Interviewer: A phenylalanine lies amid threonines and charged side chains on the helical face of our target, a DUF2383 domain-containing protein from Uliginosibacterium.

The target sequence is: MSLRAEADLIKAVALTLQHAITTSEQFQGSNPALRKFADREIKKNRSRLLKLGKRVPENIPPVRQLAIAPDNEQSYVRAMLRNHARLLELIEHGSGLPLSADIKRTMEALSSNANAERTFLYTMEKS

The starting nanobody, numbered sequentially rather than by an antibody scheme, is: QVQLQESGGGLVQAGGSLRLSCTVSGRPFKNAVMGWFRQAAGKGREFVAAMFGHFDLSYHTDSVKGRFTISKDSAKNTMYLQMNSLKPEDTAVYYCAHTRFHGNARQEGFWENWGQGTQVTVSS

What kind of evidence do we have?

Designer: Every structure and binding effect here is computed, and none of these nanobodies has been made or assayed. Each trial makes substitutions in the incumbent, the best binder so far.

Interviewer: We begin with F52D/R106L. Binder Phe52 rests on target Thr119, Phe120 and Thr123, while binder Arg106 touches Thr123 and hydrogen-bonds to its backbone and Glu125's. What happens?

Designer: The variant is a far poorer predicted binder, with no reliable placement on the target. Burying a charge against Phe120 is probably costly, and leucine cannot supply arginine's side-chain hydrogen bonds.

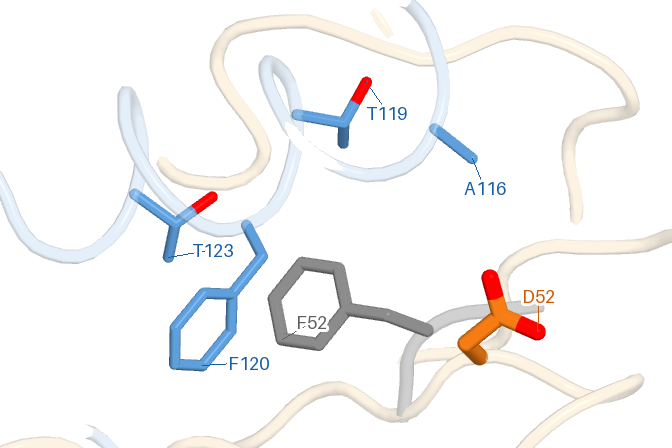
F52D overlaid on the earlier pose, old side chain gray and new orange, with target Thr119, Phe120 and Thr123 in blue. The close-ups each come from a single predicted structure, whose polar contacts are dashed; the discussion ignores those that don't recur across predictions.

Interviewer: In CDR3, Gly103 and Ala105 make backbone hydrogen bonds to target Thr119 and Thr123, respectively. What about G103I/A105M?

Designer: That gives a much poorer predicted binder. Its position is uncertain, but the loop may lie too close to the helix for larger side chains.

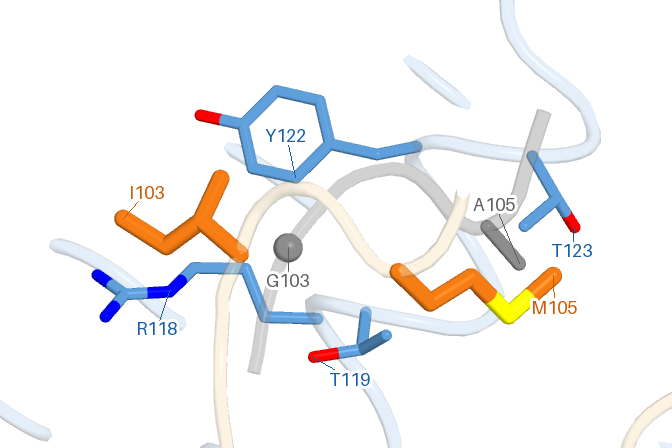
G103I/A105M beside target Thr119, Tyr122 and Thr123.

Interviewer: F101Y/G103S changes that glycine along with binder Phe101, which grazes target Thr119.

Designer: It too is a far poorer predicted binder, lacking a dependable pose. Perhaps the loop needs glycine's size or flexibility, though neither trial changes it alone.

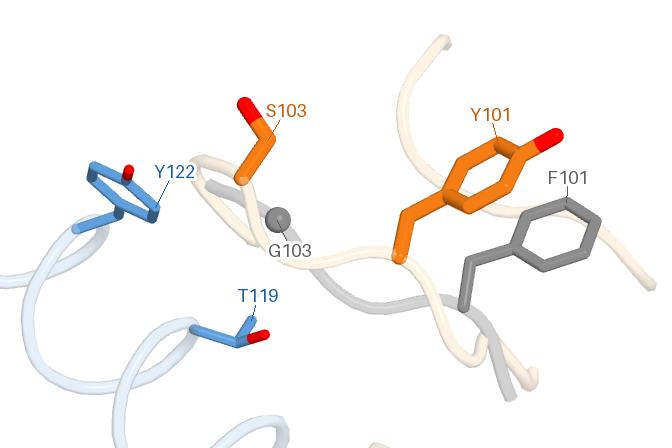
F101Y/G103S near target Thr119 and Tyr122.

Interviewer: And H54L/F55Y in CDR2? His54 has no consistent contact, and Phe55 lies against target Arg40, Ala116 and Glu117.

Designer: This is a better predicted binder and becomes the incumbent. Leu54 covers target Ala116 and Glu117. Tyr55 meets target Phe37, Arg40, Lys44 and Glu117, hydrogen-bonds to Lys44, Asn113 and Glu117, and makes a backbone hydrogen bond to Lys36. The added packing and hydroxyl plausibly outweigh the loss of binder Asp56's salt bridge and hydrogen bond to Lys36.

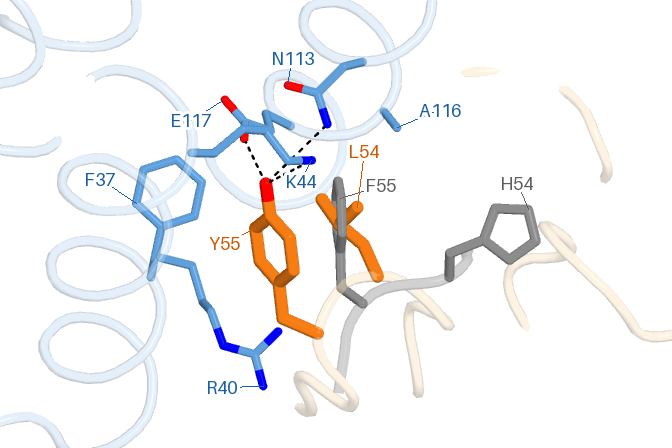
H54L/F55Y among target Phe37, Arg40, Lys44, Asn113, Ala116 and Glu117.

Interviewer: Binder His102 touches target Asn115, and binder Phe110 touches target Thr119. How does H102V/F110I fare?

Designer: It is neither a better nor a poorer predicted binder, so the incumbent stays. Val102 adds target Arg118 and Tyr122, but Ile110 only brushes Thr119, and binder Leu54 loses its packing. These and other shifts may cancel.

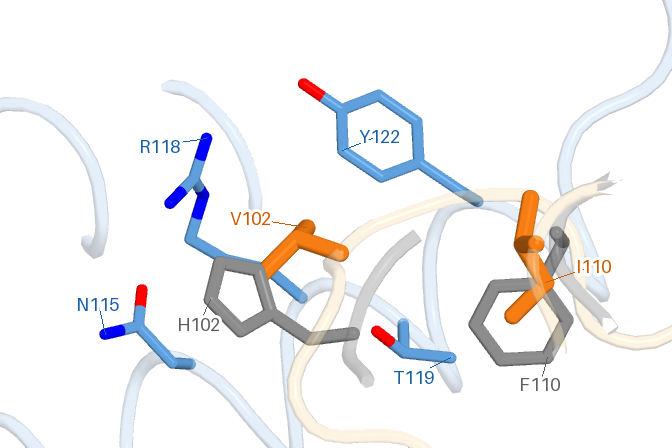
H102V/F110I with target Asn115, Arg118, Thr119 and Tyr122.

Interviewer: H102Q/N104V replaces the same histidine, plus binder Asn104, which leans on target Tyr122.

Designer: A poorer predicted binder results. Both positions keep their partners, while binder Tyr55 loses its packing against target Glu117. The local contacts don't explain the decline.

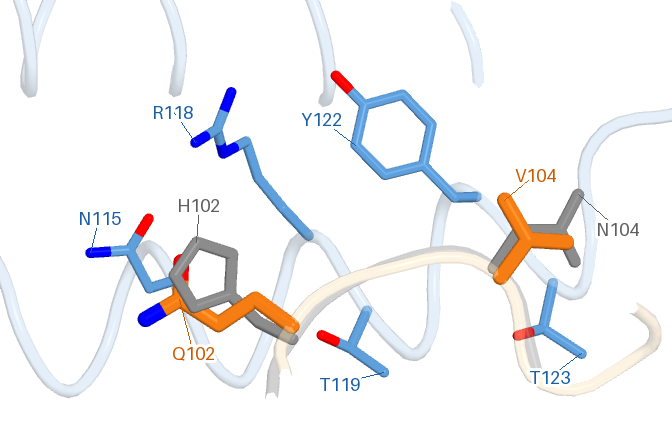
H102Q/N104V near target Asn115 and Tyr122.

Interviewer: What of L57D/A105P? Binder Leu57 nestles among target Ala33, Lys36, Phe37 and Phe120, and binder Ala105 sits on Thr123.

Designer: The pair makes a far poorer predicted binder, and no trustworthy pose emerges. Aspartate likely suits that largely hydrophobic patch badly, while proline removes a backbone NH and constrains the loop.

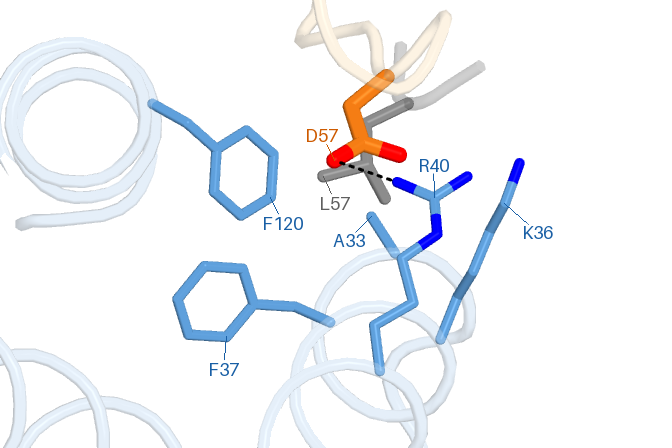
L57D among target Ala33, Lys36, Phe37 and Phe120.

Interviewer: Binder Asp56 now only skims target Lys36, and binder Asn104 still meets Tyr122. What does D56Y/N104D do?

Designer: It yields a much poorer predicted binder. Tyr56 scarcely reaches target Arg40, Asp104 just grazes Tyr122 and Thr123, and binder Leu54 loses its packing. Despite some new contacts elsewhere, both loops seem less well seated.

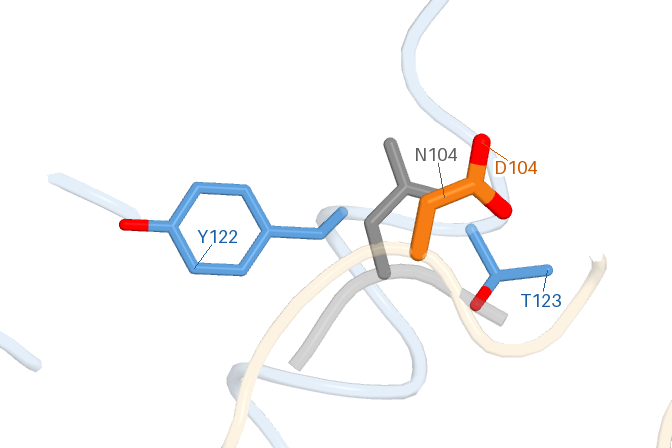
N104D beside target Tyr122 and Thr123.

Interviewer: Consider L54F/F101P. Binder Leu54 covers target Ala116 and Glu117, while binder Phe101 hardly meets Thr119.

Designer: This one is a poorer predicted binder. Yet Phe54 adds target Phe120 and Pro101 reaches Ala116, with new hydrogen bonds elsewhere, although binder His102 leaves Asn115. Proline may strain the loop, a cost that contacts alone would not show.

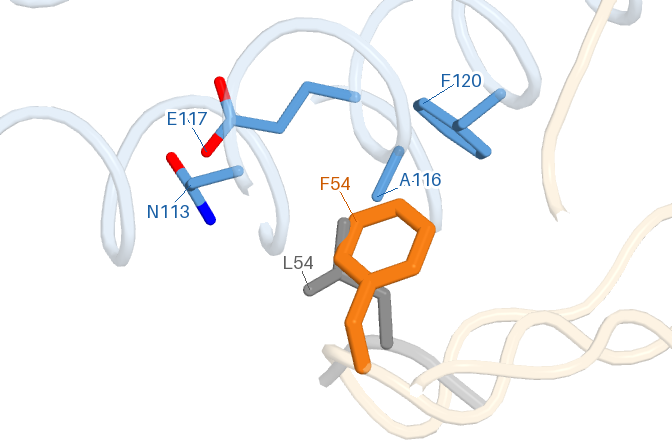
L54F near target Ala116, Glu117 and Phe120.

Interviewer: A105I/R106Y alters binder neighbors that both hydrogen-bond to target Thr123, with the arginine also reaching Glu125's backbone.

Designer: The result is a far poorer predicted binder whose placement is unresolved. Crowding at 105 or losing arginine's hydrogen bonds could each be responsible.

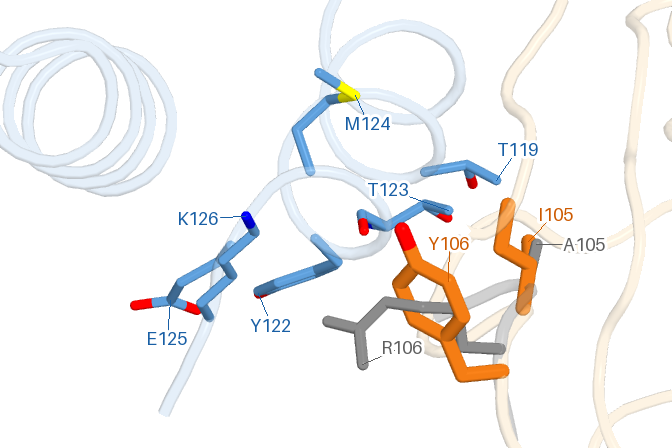
A105I/R106Y overlaid on the earlier pose, near target Thr123 and Glu125.

Interviewer: And N104D/A105I, where the old residues rest on target Tyr122 and Thr123?

Designer: Again, a much poorer predicted binder. Ile105 still touches Thr123 but lacks the backbone hydrogen bond, Asp104 has no lasting contact, and binder Arg106 releases target Glu125. The loop may be pushed off its seat.

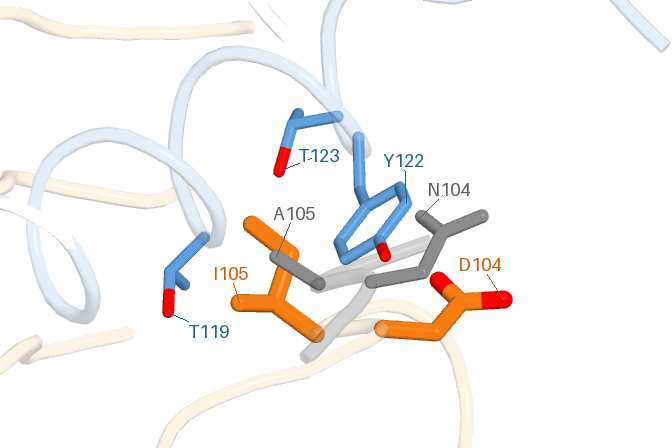
N104D/A105I against target Thr119, Tyr122 and Thr123.

Interviewer: How about F101N/H102T? Binder Phe101 brushes target Thr119, and binder His102 lies on Asn115.

Designer: We get a better predicted binder, and both substitutions carry forward. Asn101 remains marginal at Thr119, while Thr102 trades Asn115 for target Arg118 and Tyr122. Valine reaches those too, so a small branched residue may fit there, though the credit belongs to the pair.

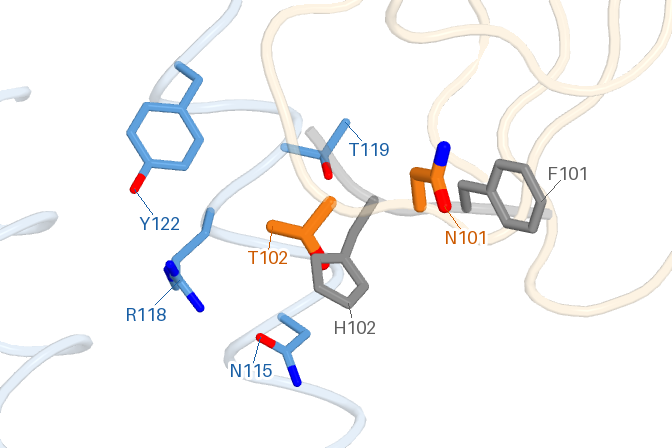
F101N/H102T with target Asn115, Arg118, Thr119 and Tyr122.

Interviewer: R100H/A105I pairs binder Arg100, which has no stable target contact, with the alanine on target Thr123.

Designer: Against the new incumbent, it is a far poorer predicted binder. His100 stays unengaged, and Ile105 again touches Thr123 without the hydrogen bond. Binder Thr102 loses target Arg118, and binder Arg106 loses Glu125. Bulk at 105 is the recurring suspect.

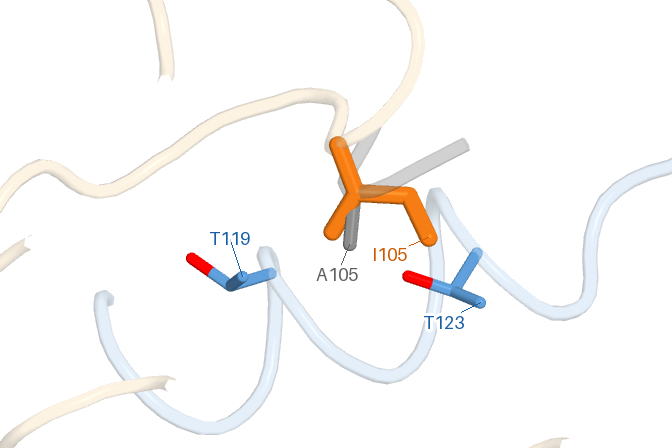
A105I beside target Thr119 and Thr123.

Interviewer: In CDR1, Asn31 has no regular partner, while CDR3's Thr102 meets target Arg118 and Tyr122. What follows from N31E/T102F?

Designer: A much poorer predicted binder. Glu31 reaches target Ser112, Phe102 adds Thr119, and binder Arg106 gains contacts. However, binder Leu54 loses its packing and binder Phe52 leaves Thr123. A large ring at 102 might tilt CDR2 away.

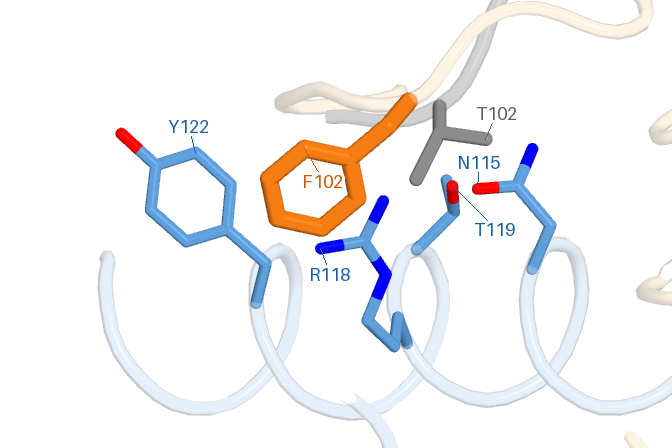
T102F among target Arg118, Thr119 and Tyr122.

Interviewer: Neither binder residue replaced in R100H/E112D keeps contact with the target. How does it compare?

Designer: It is about as good a predicted binder, and the incumbent stands. Neither new residue engages the target. His100 thus appears tolerable, which strengthens the earlier case against Ile105.

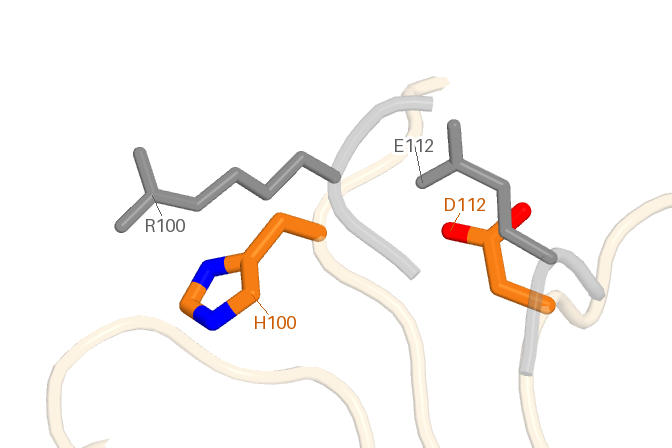
R100H/E112D, with no target residue close enough to draw.

Interviewer: Take F52L/Y55E. Binder Phe52 spans target Thr119, Phe120 and Thr123, and binder Tyr55 engages Lys36, Phe37, Arg40, Lys44 and Glu117.

Designer: That variant is a far poorer predicted binder. Leu52 keeps Thr119 and Phe120 but misses Thr123, and Glu55 swaps the tyrosine's network for a salt bridge to Arg40. The charge pair apparently cannot replace such broad aromatic coverage.

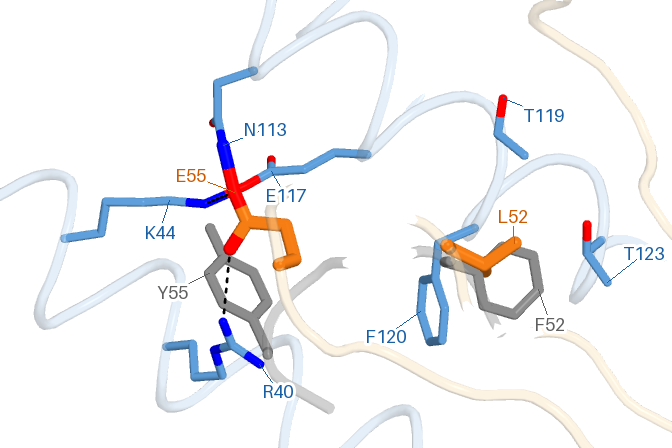
F52L/Y55E with target Arg40, Lys44, Glu117, Phe120 and Thr123.

Interviewer: What about T99L/R100H? Neither binder Thr99 nor Arg100 consistently meets the target.

Designer: It produces a much poorer predicted binder. Leu99 grazes target Thr119 and His100 stays clear, while binder Thr102 and Phe110 lose Arg118 and Thr119, respectively. Since His100 seems tolerated elsewhere, leucine may be reshaping CDR3 from its base.

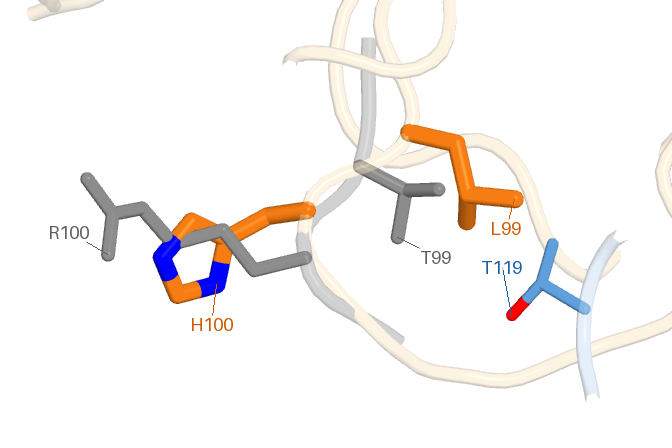
T99L/R100H near target Thr119.

Interviewer: Which design comes out best overall?

Designer: The one carrying H54L/F55Y/F101N/H102T. It is a far better predicted binder than the start, with a confidently modelled interface.

Its sequence is: QVQLQESGGGLVQAGGSLRLSCTVSGRPFKNAVMGWFRQAAGKGREFVAAMFGLYDLSYHTDSVKGRFTISKDSAKNTMYLQMNSLKPEDTAVYYCAHTRNTGNARQEGFWENWGQGTQVTVSS

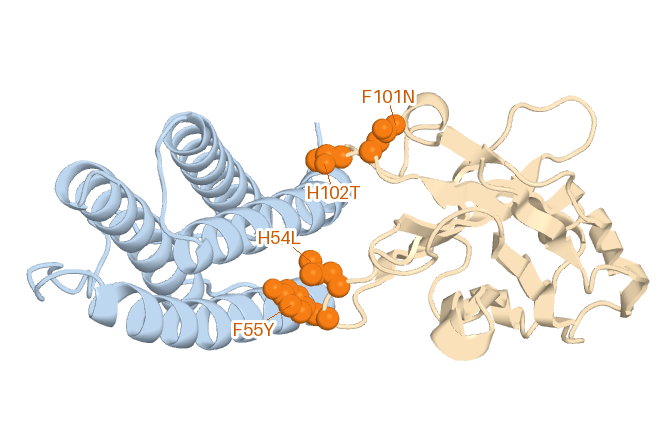
The final complex, target pale blue and binder pale orange, with side chains that differ from the start as orange spheres.

Interviewer: So what does this target want from a binder?

Designer: The predictions favor broad packing from CDR2 and a close-fitting CDR3, though paired substitutions make each position's preference an inference. In CDR2, that means aromatic Phe52 and hydrophobic Leu57 around target Phe120, Leu54 over target Ala116 and Glu117, and Tyr55 bridging target Phe37 and Arg40 to Glu117 with its ring and hydroxyl. Binder Tyr59, never varied, covers target Thr123 and Met124.

In CDR3, they favor a small branched residue at 102 against target Arg118 and Tyr122, with neutral Asn104 alongside. Tiny Gly103 and Ala105 make backbone hydrogen bonds to target Thr119 and Thr123, and binder Arg106 reaches the target's backbone at the helix end.

The predictions argue against acidic residues at binder positions 52, 55, 57 and 104, bulk at 99, 102, 103 and 105, and new contacts that come at the price of unseating either loop.